The binder covers a two-part surface on the TnpV protein from Eubacteriales: the face of a helix, and a neighboring stretch of strands and loops rich in leucine and tyrosine. All structures and binding changes described here come from computation, not experiment.

Target sequence: MKKQIYDEKNGLSYTLHGDYYLPDLEINEEEPTYGKYGIMRKQFLKEHQSARYQYLVLTGKLTDHLNQVDKEVREKVEMLMEQLAE

Starting minibinder, 91 residues: NSLEREAAESNATLDQYEEAVEIAREEVGGMSRKEKISLAMGFVLMAYRLGRKSGDRARAERLIDELFEVLGLSESLKREFIKWAKERAAQ

A model of the two together, with the target as the first chain:
Amino acid sequence: MKKQIYDEKNGLSYTLHGDYYLPDLEINEEEPTYGKYGIMRKQFLKEHQSARYQYLVLTGKLTDHLNQVDKEVREKVEMLMEQLAE
Amino acid sequence: NSLEREAAESNATLDQYEEAVEIAREEVGGMSRKEKISLAMGFVLMAYRLGRKSGDRARAERLIDELFEVLGLSESLKREFIKWAKERAAQ
Repeated sequence: MKKQIYDEKNGLSYTLHGDYYLPDLEINEEEPTYGKYGIMRKQFLKEHQSARYQYLVLTGKLTDHLNQVDKEVREKVEMLMEQLAE
Repeated sequence: NSLEREAAESNATLDQYEEAVEIAREEVGGMSRKEKISLAMGFVLMAYRLGRKSGDRARAERLIDELFEVLGLSESLKREFIKWAKERAAQ
């Protein structure tokens, strides 16, 4: 049996692992840029929304989600701090 | 596989994987082919393990079937992922 095959219908190569083929997946996540708010969001997902956490992990979207949430919370805190400084 | 490791480190149940199928149903229109295959691969592994542990293999199988229907993935791919999940569970 060939060690590696290409499936043109899916546009993926597959590598033989014992007696079955697995796709060679390349999941390109963004670099983590999140700080404390992203860390809090990650923990919240793991503890209280584990189905969505699993979905984000398995689809390779977790880092993007945490980056976006951290950015949004940071911006909201900055806006509130400006309002208080008036 | 870091995605597989992250998923395996959580305490998931078949109820949570049933909810994950519904999330996939909501999101499928925005998923790339690679995202669908990545989700399916990890899901099959985890659902198979949970079905073994809980003794509810029929439910795990139904959830796997439902996910593949939602994502529009082939029966041949499902069979390969199930073979893989069986090998991993035997280790």

Binder helices 1 and 2 lie against the target helix from Ser50 to Lys61, helix 5 covers the strand around target Tyr20, and helix 3 spans both regions. Each design makes one replacement in the parent sequence, meaning the best sequence so far.

The first design is A20R in helix 2, where the alanine only grazes target Ala51. It is disfavored by the calculation. No reliable bound arrangement emerges, so the cause is uncertain, but a long, charged side chain may not fit here.

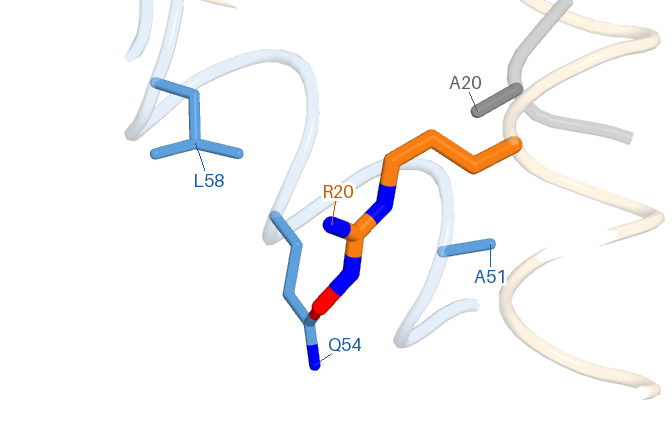
A20R, with the old side chain in gray, the new one in orange, and target Ala51, Gln54 and Leu58 in blue. Throughout, dashed lines are the polar contacts of just the one model drawn; the discussion ignores those that don't recur across predictions.

E27I, farther along helix 2, replaces a glutamate resting against target Tyr55. This design is far inferior by the score. The binder cannot be placed with confidence, and one possibility is that the site needs a polar or acidic group.

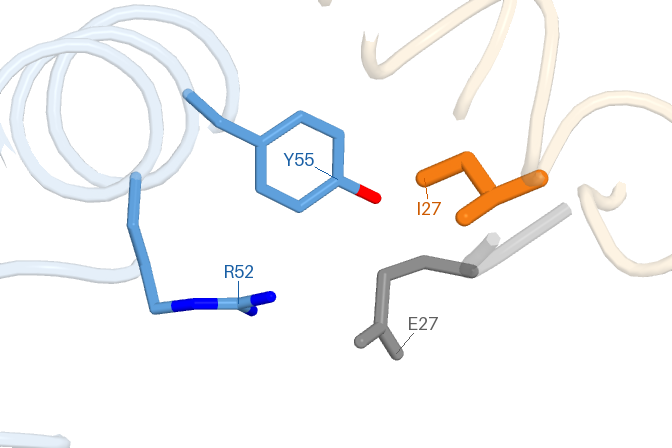
E27I beside target Arg52 and Tyr55.

In helix 5, E87K reverses the charge of a residue lying on target Tyr20. Predicted affinity is essentially unchanged. Lysine keeps that contact and forms a salt bridge with target Asp19, while binder Glu6 picks up target Val57. Packing against the ring, which either side chain can do, may matter more than charge.

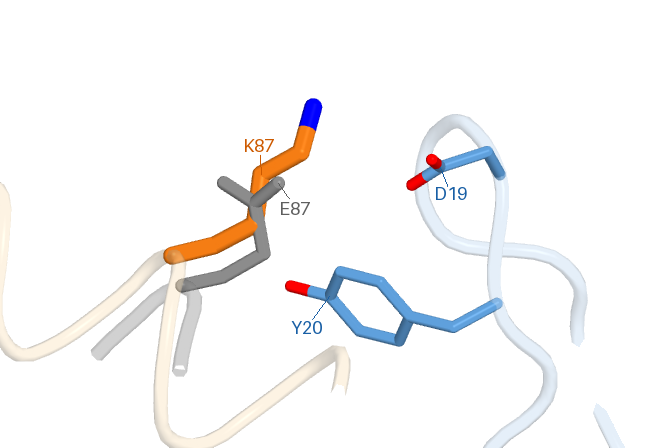
E87K with target Asp19 and Tyr20.

E6A removes a helix 1 glutamate that hydrogen-bonds to target Tyr53. The calculation has no real preference. Alanine touches target Val57 instead, so a small nonpolar contact may offset the lost bond.

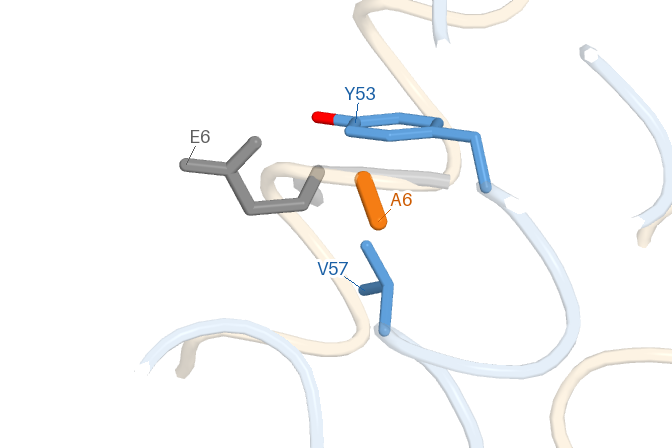
E6A near target Tyr53 and Val57.

I37V shortens a helix 3 side chain nestled among target Leu12, Pro23 and Leu25. It is level with the parent sequence by the score. Valine reaches the same residues, suggesting that the extra carbon is dispensable.

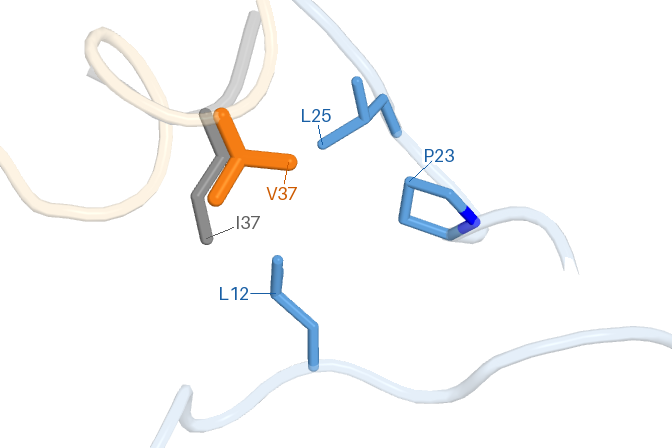
I37V among target Leu12, Pro23 and Leu25.

Back in helix 2, I23Q changes an isoleucine that contacts target Ala51, Arg52 and Tyr55. The replacement is expected to reduce affinity. There is no dependable model of the complex, but a polar amide is probably a poor substitute against the methyl group, aliphatic stem and ring of those residues.

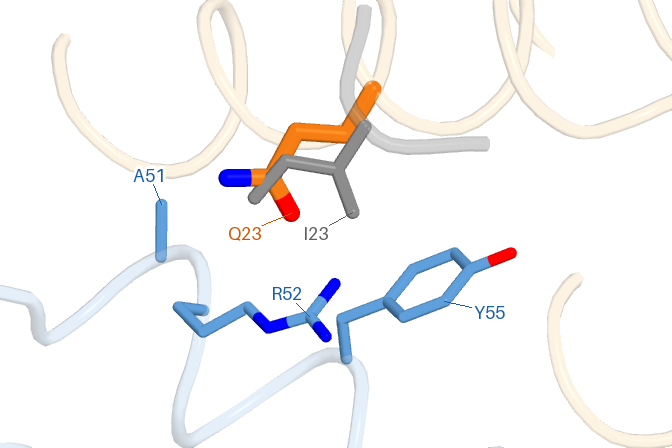
I23Q facing target Ala51, Arg52 and Tyr55.

E27D shortens the binder glutamate on target Tyr55, and the score hardly moves. Aspartate stays against the ring, hydrogen-bonds to that tyrosine and forms a salt bridge with target Arg52. Helix 1 gains contacts with target Lys42, Tyr53 and Val57, while binder Ser38 loses its packing against target Ile27. Taken with E27I, this suggests that the carboxylate matters more than its reach.

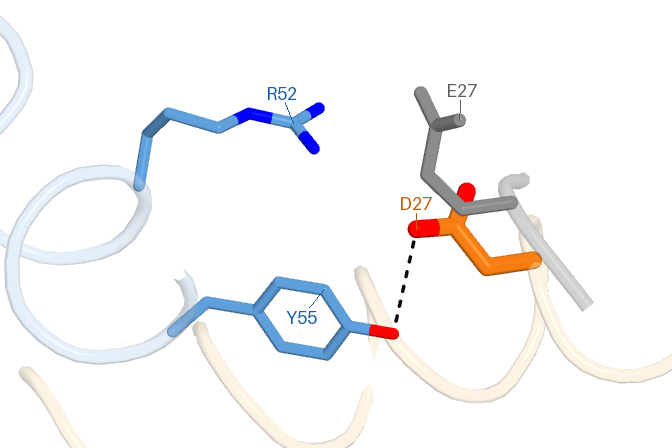
E27D alongside target Arg52 and Tyr55.

The parent sequence is still the starting one when R33Y replaces a helix 3 arginine, which hydrogen-bonds to the backbone of target Lys9 and leans on Asn10. The calculation strongly favors this design, and it becomes the parent sequence. Tyrosine gives up the backbone bond but lies against both target Asn10 and Leu12. A rigid ring probably covers this partly nonpolar patch better than a flexible, charged chain.

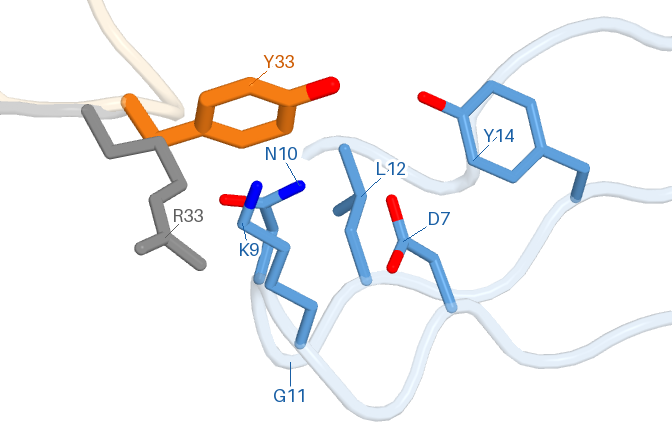
R33Y with target Lys9, Asn10, Leu12 and Tyr14.

E80S trims a helix 5 glutamate that touches target Tyr20 and hydrogen-bonds to the backbone of Tyr21. It is expected to enhance affinity and is carried forward. Serine keeps the Tyr20 contact without that bond, and binder Phe81 now reaches target Leu22. The smaller, neutral residue may let the helix settle against the strand.

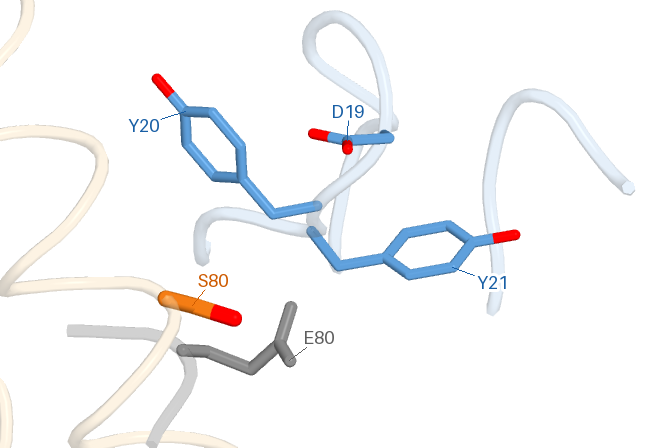
E80S next to target Asp19, Tyr20 and Tyr21.

Near the binder's N terminus, L3K replaces a leucine in contact with target Val57. The result is inferior by the score. Lysine finds no lasting partner, and binder Glu6 also loses Val57, consistent with a hydrophobic residue holding this end of helix 1 in place.

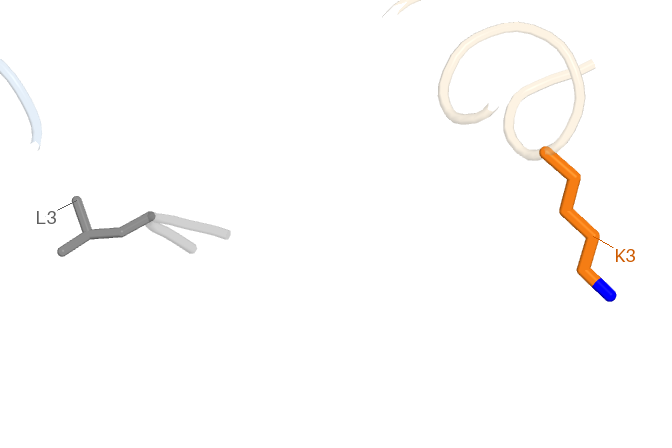
L3K, with the old binder overlaid on the new pose and no target residue close enough to draw.

A7S adds a hydroxyl to a helix 1 alanine that just brushes target Gln54 and Val57. The calculation disfavors it. Serine makes no consistent target contact, and binder Glu6 leaves Val57, although binder Glu27 gains a salt bridge with target Arg52. An unpartnered hydroxyl may disturb how helix 1 sits.

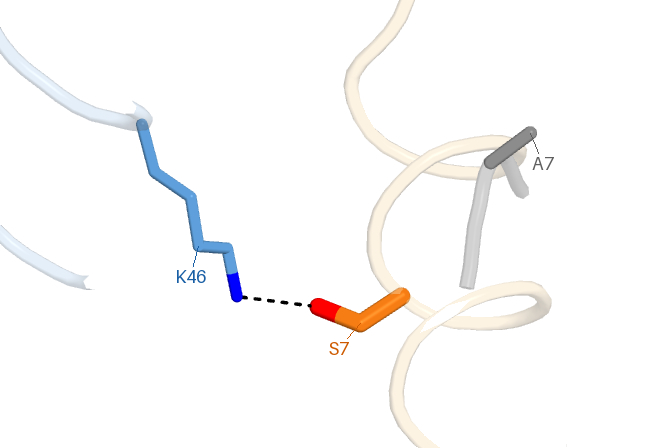
A7S and target Lys46, with the old binder overlaid on the new pose.

A20V enlarges the helix 2 alanine that scarcely reaches target Ala51. This design is superior by the score and becomes the parent sequence. Valine makes a definite contact with Ala51, apparently filling a small gap that did not suit arginine.

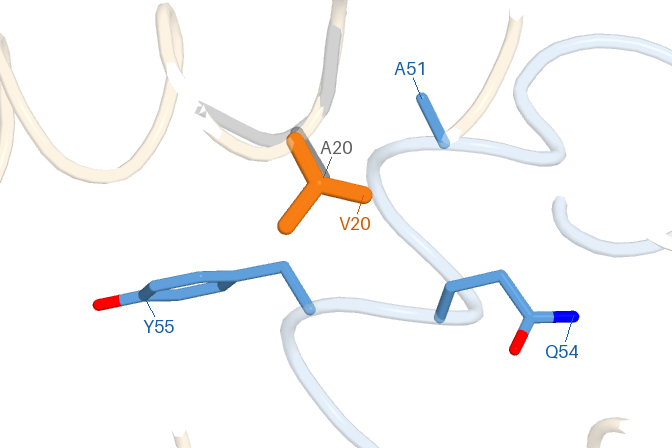
A20V near target Ala51, Gln54 and Tyr55.

In helix 3, K34Y replaces a lysine that now lies against target Leu25. Affinity is expected to fall. Tyrosine touches both target Leu12 and Leu25, so the contacts do not explain the loss.

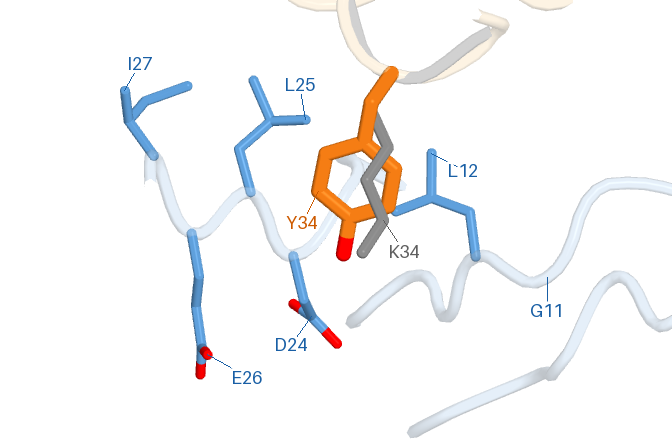
K34Y with target Leu12, Asp24, Leu25 and Ile27.

Q16D changes a helix 2 glutamate's neutral relative, glutamine, at a site that hydrogen-bonds to target Ser50. The calculation rates it about equal to the parent sequence. Aspartate keeps the bond and touches target Ala51, while binder Ala12 meets target Gln54, but these additions seem to count for little.

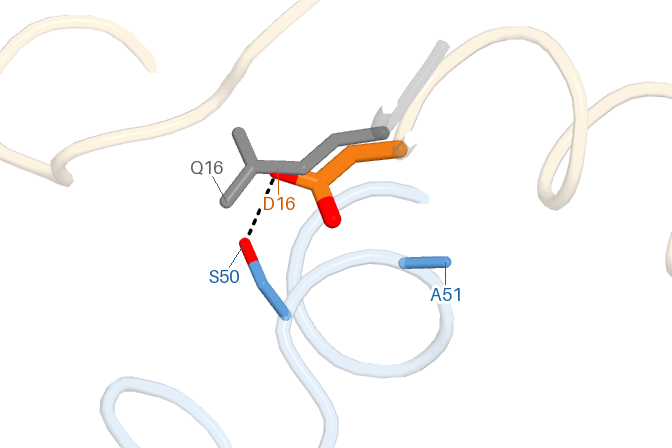
Q16D beside target Ser50 and Ala51.

I37L moves the branch point of the binder side chain that contacts target Leu12, Pro23 and Leu25. No appreciable change in affinity is expected. Leucine retains Pro23 and Leu25 but loses Leu12. As with valine, the patch appears tolerant of different aliphatic shapes.

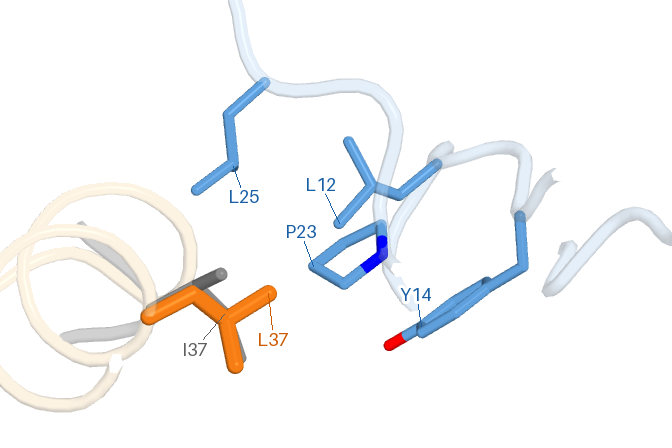
I37L among target Leu12, Tyr14, Pro23 and Leu25.

V20Y puts an aromatic ring in place of the binder valine on target Ala51. It is heavily disfavored by the calculation. The tyrosine lies on target Gln54 instead, and binder Glu6 and Ser10 lose their hydrogen bonds to target Tyr53 and Gln54. Binder Lys34 also shifts from target Leu25 to Leu12. The ring is probably too large and displaces the binder, which would fit the arginine result too.

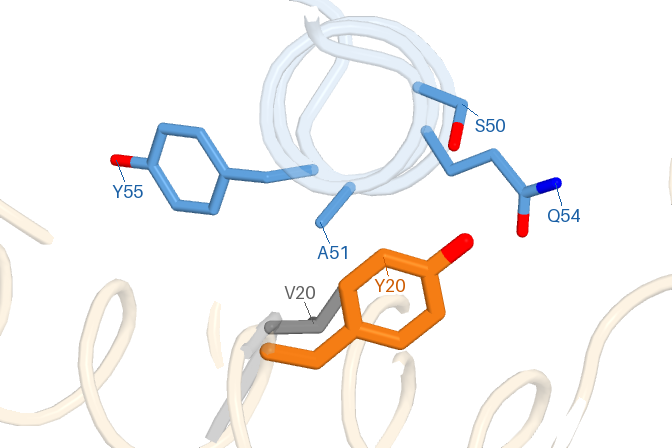
V20Y with target Ser50, Ala51, Gln54 and Tyr55.

L3W enlarges the helix 1 leucine on target Val57. By the score, it is about even with the parent sequence. Tryptophan covers target Val57 and Leu58. Set beside L3K, this suggests that nonpolar contact matters here but extra area adds little.

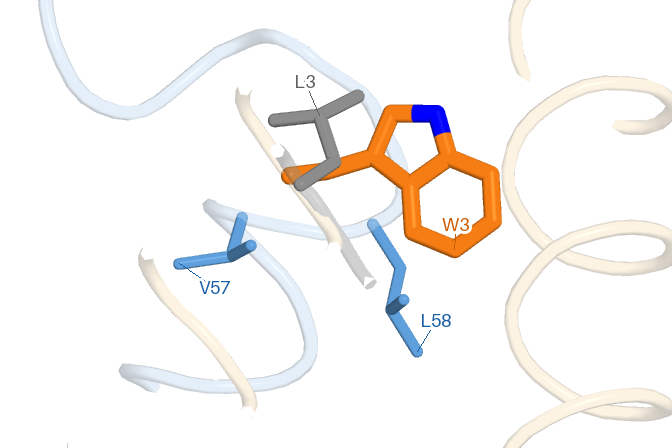
L3W against target Val57 and Leu58.

Q16N shortens the binder glutamine that hydrogen-bonds to target Ser50. The calculation is largely indifferent. Asparagine only skims target Ser50 and Ala51, so that bond probably contributes little.

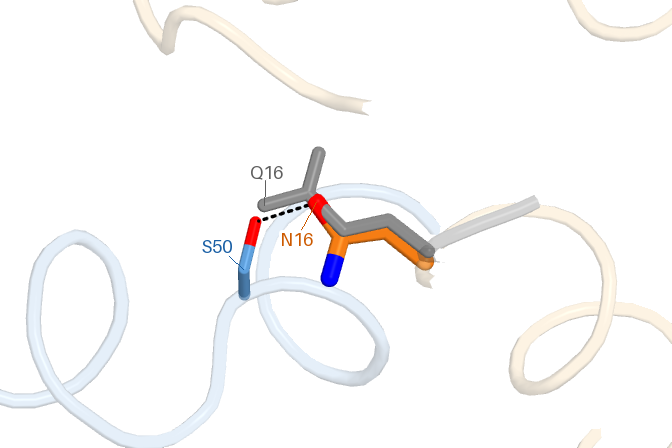
Q16N near target Ser50.

The best design overall carries A20V, R33Y and E80S. It is far superior to the starting sequence by the score, and its interface is predicted with confidence.

Its sequence: NSLEREAAESNATLDQYEEVVEIAREEVGGMSYKEKISLAMGFVLMAYRLGRKSGDRARAERLIDELFEVLGLSESLKRSFIKWAKERAAQ

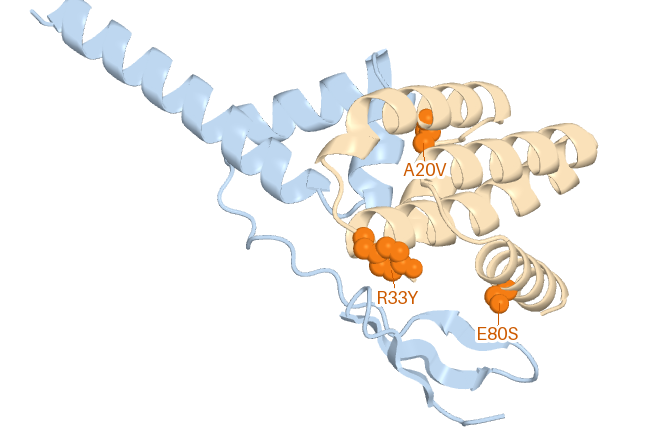
The whole final complex, with the target in pale blue, the binder in pale orange, and the side chains changed by A20V, R33Y and E80S as orange spheres.

On the target helix, the predictions favor compact hydrophobic side chains: binder Val20 on Ala51, and binder Ile23 across Ala51, Arg52 and Tyr55. Nearby, binder position 27 does best with an acid, either glutamate or aspartate. Helix 1 prefers a hydrophobic residue at position 3, facing target Val57, and alanine over serine at position 7.

On the strands and loops, they favor binder Tyr33, which lies on target Asn10 and Leu12 and, in the final model, hydrogen-bonds to Tyr14. They also favor a small serine at binder position 80, beside target Tyr20, and accept isoleucine, valine or leucine at position 37. Binder Leu39, Met41, Phe81 and Trp84 supply further modelled packing, though they were never varied. Binder positions 6, 16 and 87 tolerate the replacements tried.

The predictions argue against arginine or tyrosine at binder position 20, isoleucine at 27, tyrosine at 34, and polar replacements at 3, 7 and 23. An added contact alone is not enough to raise predicted affinity on this surface.